Mutating a minibinder against a bacterial PPC domain-containing protein

The starting design is a 64-residue, three-helix minibinder modelled against a bacterial PPC domain-containing protein. All structures and binding effects described here come from computation, not from experiment.

Target sequence: MTKLTCSEFKTGRCFVGRLPHGKDLITFIEDFCKKASIQMATFSVIGAVSSVTMGAYDQKQQVYVTFTEEAQLEIATCIGNVSLMDGNPVVHAHIVLGDKQGKVTGGHLFSETILFAGEIELQELTGKPLERAYDDTTGLMLWRYRNEP

Starting binder: GKTEPEIRGERMIARLRKEIKWAPPDSPRQQRLKRLLARLQALLAAGDDAGLVAAVAESREALK

The binder's first helix supplies most of the interface. Its Arg8, Arg15 and Lys18 pair with target glutamates, Glu19 lies against target Phe110, and Trp22 rests on a patch around target Met85. The following loop reaches target Tyr134, while binder Arg60 and Leu63 add contacts from the third helix. Mutations are always in the binder, and each variant is compared with the template, the best design up to that point.

The first variant combines E6Q and P24K. Glu6 has no steady target contact, and Pro24, in the loop, packs against target Tyr134. The pair is a predicted gain for binding and becomes the template. Lys24 still lies on Tyr134 and Gln6 makes no lasting contact, so the interface does not explain the gain.

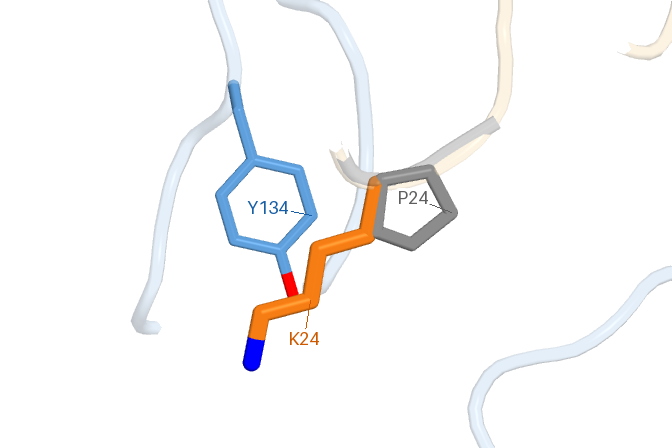
P24K beside target Tyr134, with the old side chain gray, the new one orange and target residues blue. These views use one predicted model apiece and draw its polar contacts as dashes; a bond that most other predictions lack is treated as absent in the text.

E19M, K21L and K24L put greasy side chains where the binder touches target Phe110, Met85 and Tyr134, respectively. With them, the modelled binder may well bind much less avidly. Those contacts persist, and Met19 and Leu21 also reach target Thr66 and Val90, but binder Lys18 loses target Thr27 and Ser111. The added packing may come at the cost of how the helix sits.

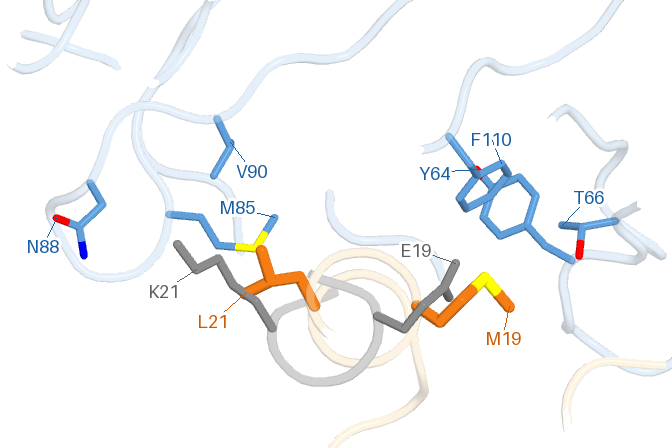
K21L and E19M, with target Thr66, Met85, Val90 and Phe110.

W22Y, K24V and K64R come next. Trp22 covers target Met85, Val90, Arg132 and Met141, Lys24 lies on Tyr134, and the terminal Lys64 only grazes the target around Thr66. The variant is predicted to underperform the template by far, and no reliable complex emerges. Tyrosine may be too small for the patch that tryptophan fills, though the other mutations could contribute.

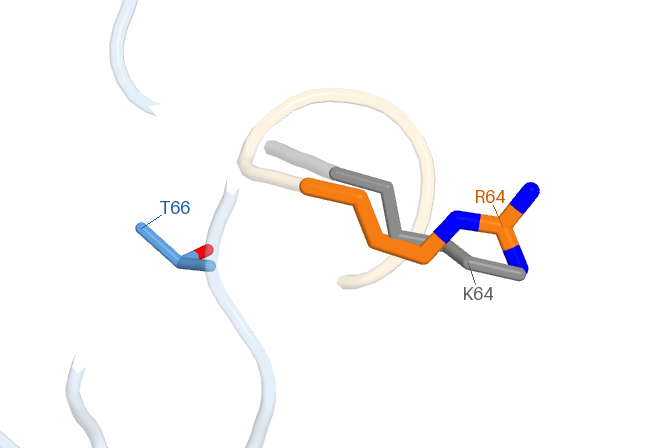
K64R near target Thr66, with the variant laid onto the template's pose.

Another variant carries R11A, R15E, L63H and K64R. Arg11 packs against target Ile114, and Arg15 hydrogen-bonds to Thr66 and forms a salt bridge with Glu112. Leu63 has a backbone hydrogen bond to Thr66, which Lys64 brushes. Predicted binding is far worse, with no dependable placement on the target. Putting a negative charge opposite Glu112 is a plausible cause.

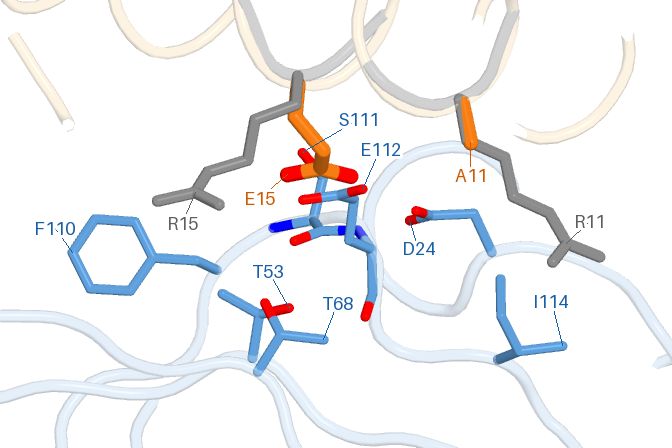
R15E and R11A laid onto the template's pose, with target Phe110, Glu112 and Ile114.

R15Q and K18M neutralize the Arg15 partner of target Glu112 along with Lys18, which packs on target Ile26, Thr27 and Ser111, hydrogen-bonds to Thr27 and pairs with Glu30. Together they are a large predicted loss. Gln15 settles against target Thr53 and Ser111, and Met18 against Ile26 and Phe110. Packing apparently cannot make up for the missing salt bridges and hydrogen bonds.

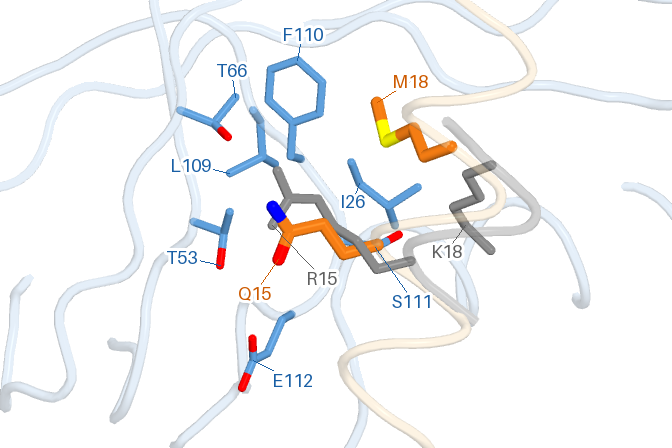
K18M and R15Q, with target Ile26, Thr53, Phe110 and Ser111.

R8Q and R15L replace the arginines paired with target Glu70 and Glu112. The binder is expected to bind much less avidly, and the model cannot place it with confidence. Neither new side chain is charged, so this acidic part of the target probably goes without the partners it needs.

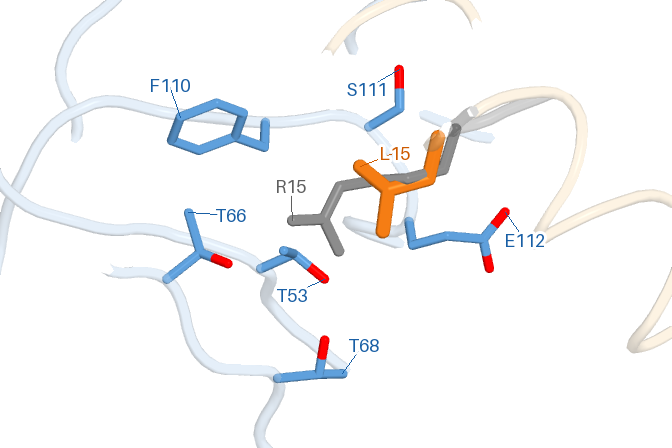
R15L, with target Thr66, Thr68 and Glu112.

R15K keeps a positive charge facing target Glu112, while the accompanying K18E reverses the one facing target Glu30. In the prediction, this binder falls far short of the template. Lys15 makes only glancing contact, and Glu18 hydrogen-bonds to target Ser111 but sits near the like-charged Glu30. The link from binder Arg8 to target Glu70 also goes. Repulsion may contribute, as may lysine's lack of arginine's broad hydrogen-bonding head.

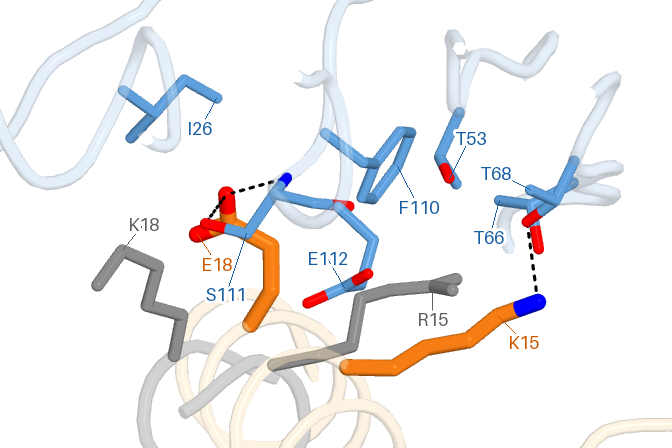
K18E and R15K, with target Ile26, Thr66, Ser111 and Glu112.

M12I, E19D, R60H and L63I span the first and third helices. Met12 skims target Glu112, Glu19 packs on Phe110, Arg60 bonds to Thr68 and Glu112, and Leu63 has its backbone bond to Thr66. The modelled binder plausibly binds worse. His60 hydrogen-bonds to Glu112 but gives up the salt bridge and Thr68, while Ile12, Asp19 and Ile63 hardly reach the target. Shorter side chains at 19 and 60 may loosen the fit.

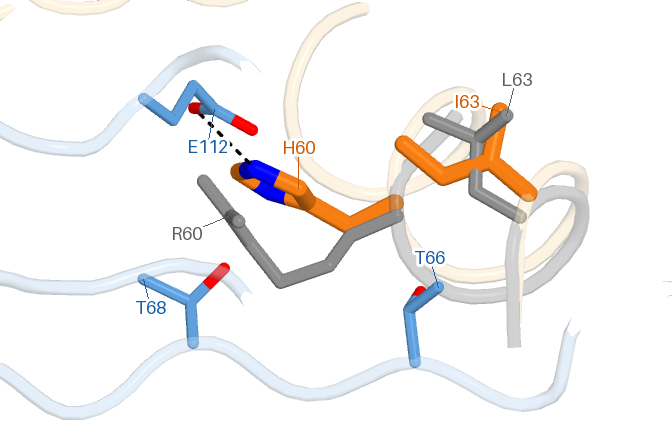
R60H and L63I, with target Thr66, Thr68 and Glu112.

K18Y, K21P and K64Q replace the lysines that sit by target Thr27 and Glu30, on Met85, and loosely near Thr66. The combination is predicted to be about binding-neutral, and the template stays. Tyr18 trades Thr27 and Glu30 for hydrogen bonds to target His108 and the Leu109 backbone, and packs on Ile26, Phe110 and Ser111. Binder Trp22 gains target His92, while Pro21 has little contact and Gln64 none that lasts. Proline tends to strain a helix, which could offset the new bonds.

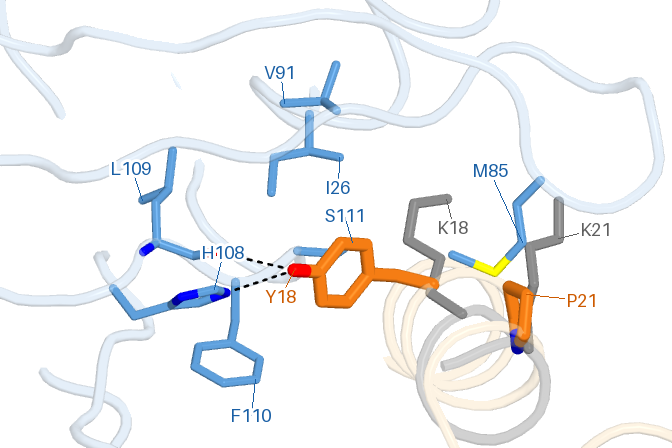
K18Y and K21P, with target Met85, His108, Leu109 and Phe110.

R11F, R15T, K24F and L63V alter the residues that meet target Ile114, Glu112, Tyr134 and Thr66, respectively. Much weaker binding is expected, and the binder finds no convincing position. Threonine is short and uncharged, so losing Arg15's salt bridge is again a likely factor.

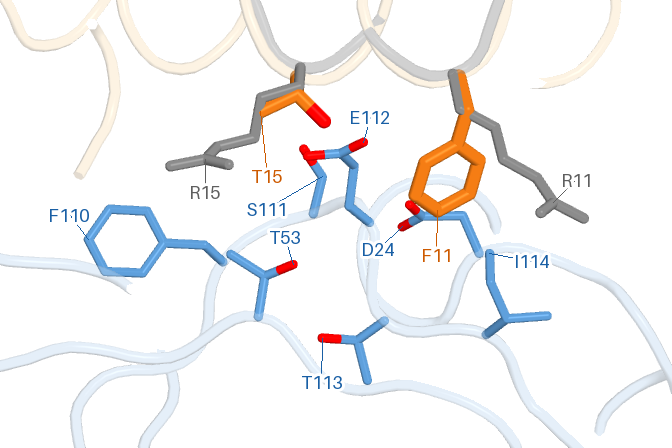
R15T and R11F laid onto the template's pose, with target Ser111, Glu112 and Ile114.

R8Q and R15E, at the salt bridges to target Glu70 and Glu112, are joined by K21L over Met85 and K64I near Thr66. This binder ranks far below the template in predicted binding and has no trustworthy docked structure. Removing one attraction and turning another into a repulsion could account for that.

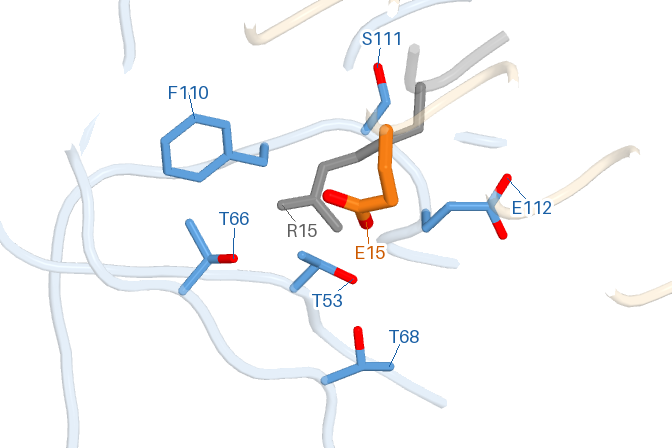
R15E, with target Thr66, Thr68 and Glu112.

R15L, E19Y, K21E and K24Y run along the binding face, where the old residues touch target Glu112, Phe110, Met85 and Tyr134 in turn. Computed binding is much poorer, and the complex is too uncertain to read contacts from. The loss of Arg15 is a recurring suspect, although it is not isolated here.

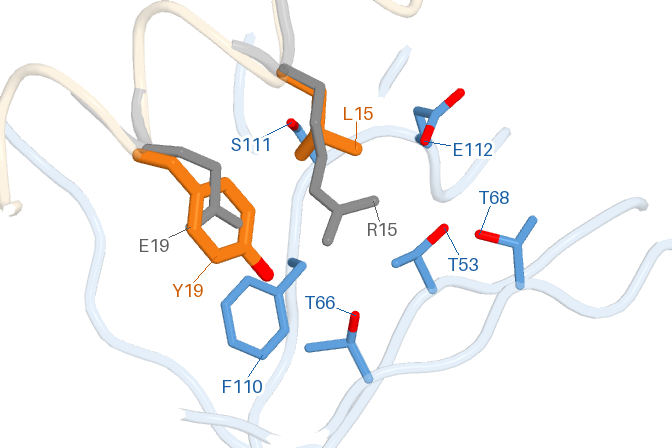
R15L and E19Y laid onto the template's pose, with target Thr66, Phe110 and Glu112.

E19F changes the glutamate on target Phe110, and K24I and P25G change the loop residues on target Tyr134. The set is a large predicted loss, yielding no credible binding mode. A bulky ring may fit poorly at 19, and glycine may slacken a loop that proline held in shape.

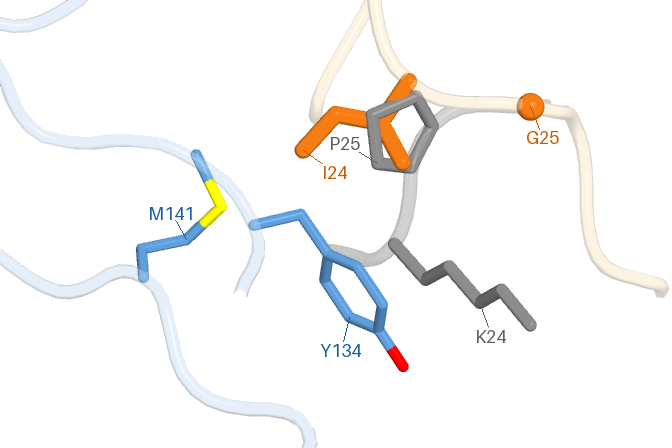
K24I and P25G laid onto the template's pose, with target Tyr134 and Met141.

R8A and E19Y replace the partner of target Glu70 and the glutamate beside target Phe110. By prediction, the binder may well bind far less avidly, and where it would sit is unresolved. Either the missing salt bridge or crowding by the ring could be responsible.

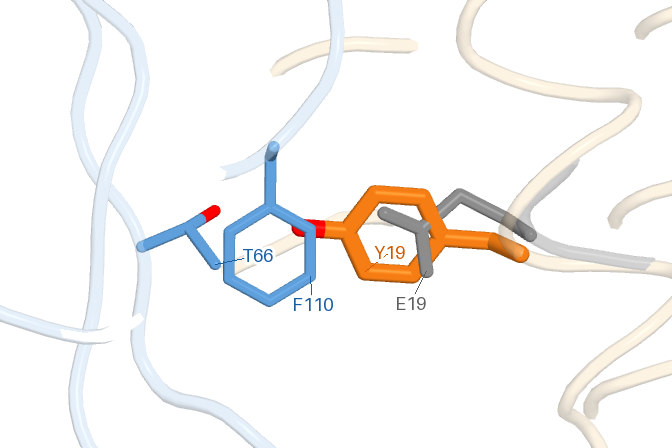
E19Y laid onto the template's pose, with target Thr66 and Phe110.

K18Y, K21A and A42R are tried together. Lys18 bonds to target Thr27 and Glu30, Lys21 packs on Met85, and Ala42, in the second helix, has no steady target contact. The binder is predicted to outperform the template by a wide margin and replaces it. Tyr18 again packs on target Ile26, Phe110 and Ser111 and bonds to His108 and the Leu109 backbone, and binder Trp22 again gains His92. Ala21 scarcely touches the target, Arg42 stays clear, and binder Leu63 loses its bond to Thr66. Helix-friendly alanine may let the tyrosine pay off where proline did not, but the two variants also differ at 42 and 64.

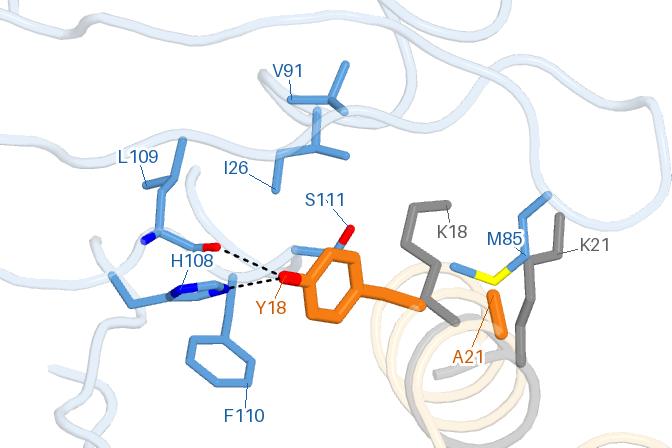
K18Y and K21A, with target Ile26, Met85, His108 and Leu109.

Y18H, K24P, Q41E and A50D follow. Tyr18 bonds to target His108 and Leu109, Lys24 lies on Tyr134, and Gln41 and Ala50 have no stable contacts. Modelled binding is far worse. Pro24 keeps Tyr134, and Glu41 and Asp50 remain off the interface. His18 retains the packing but neither hydrogen bond, suggesting that tyrosine's reach and hydroxyl matter.

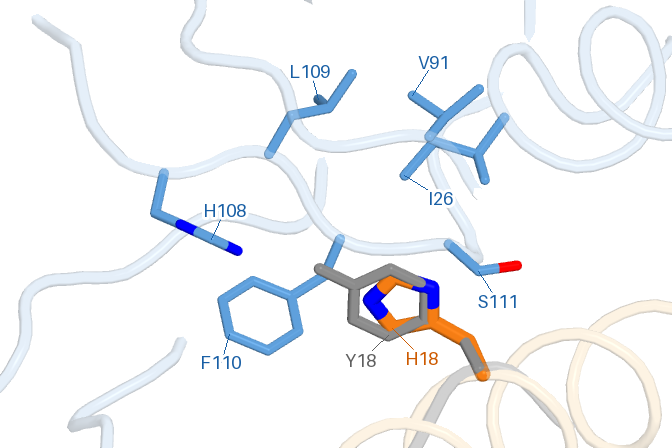
Y18H, with target Ile26, His108, Leu109 and Phe110.

E19A trims the side chain on target Phe110, and R60E reverses the charge paired with target Glu112. The two are a large predicted loss. Neither new residue holds a contact, and binder Tyr18 loses its bonds to target His108 and Leu109. Lost packing and repulsion from Glu112 may shift the whole binder.

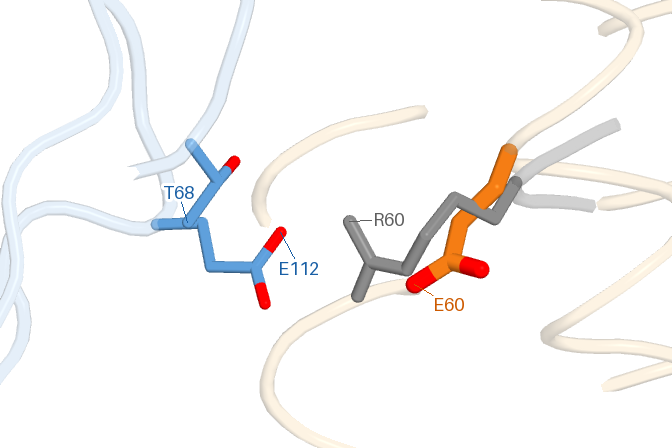
R60E, with target Thr68 and Glu112.

A14N comes with L36N, Q41E and K64Q. Ala14 lightly touches target Asp24, Thr27 and Ser111, and the others have no steady contact. The binder is expected to bind more avidly and becomes the template. Asn14 packs on Thr27 and makes a backbone hydrogen bond with Ser111, while the other new residues stay off the target. Asn14 is therefore the likeliest contributor, though it is not tested alone.

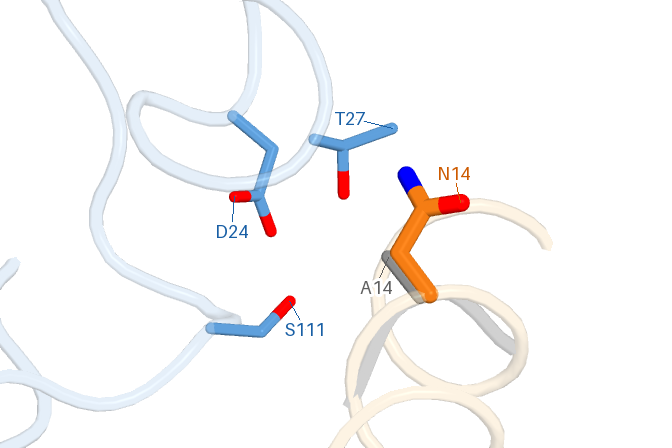
A14N, with target Asp24, Thr27 and Ser111.

This template is the best design overall, with a confidently modelled interface and far better predicted binding than the start. It carries E6Q, A14N, K18Y, K21A, P24K, L36N, Q41E, A42R and K64Q.

Final binder: GKTEPQIRGERMINRLRYEIAWAKPDSPRQQRLKRNLARLERLLAAGDDAGLVAAVAESREALQ

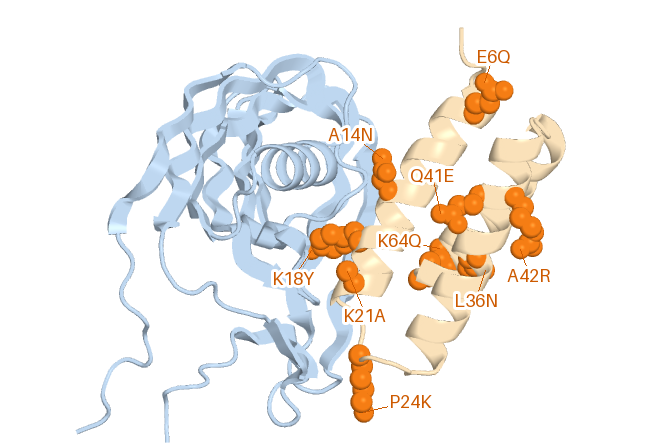
The final complex, with the target pale blue, the binder pale orange and side chains that differ from the start as orange spheres.

Because every variant mixes mutations, preferences at single positions are inferences. For the target's acidic patch, the predictions favor arginines at binder positions 8, 15 and 60, facing Glu70 and Glu112. Arg15 has the most support, since every variant replacing it fares far worse, even with lysine. Around the target's Phe110 loop, they favor a tyrosine at 18 that reaches His108 and Leu109, an asparagine at 14 by Ser111, the original glutamate at 19, and Arg11 on Ile114. Farther along, they favor the large ring of Trp22 on the Met85 patch, alanine at 21, and Lys24 and Pro25 on Tyr134. The predictions weigh against acidic residues at 15, 18 or 60, proline at 21, and greasy or aromatic replacements at 19 and 24.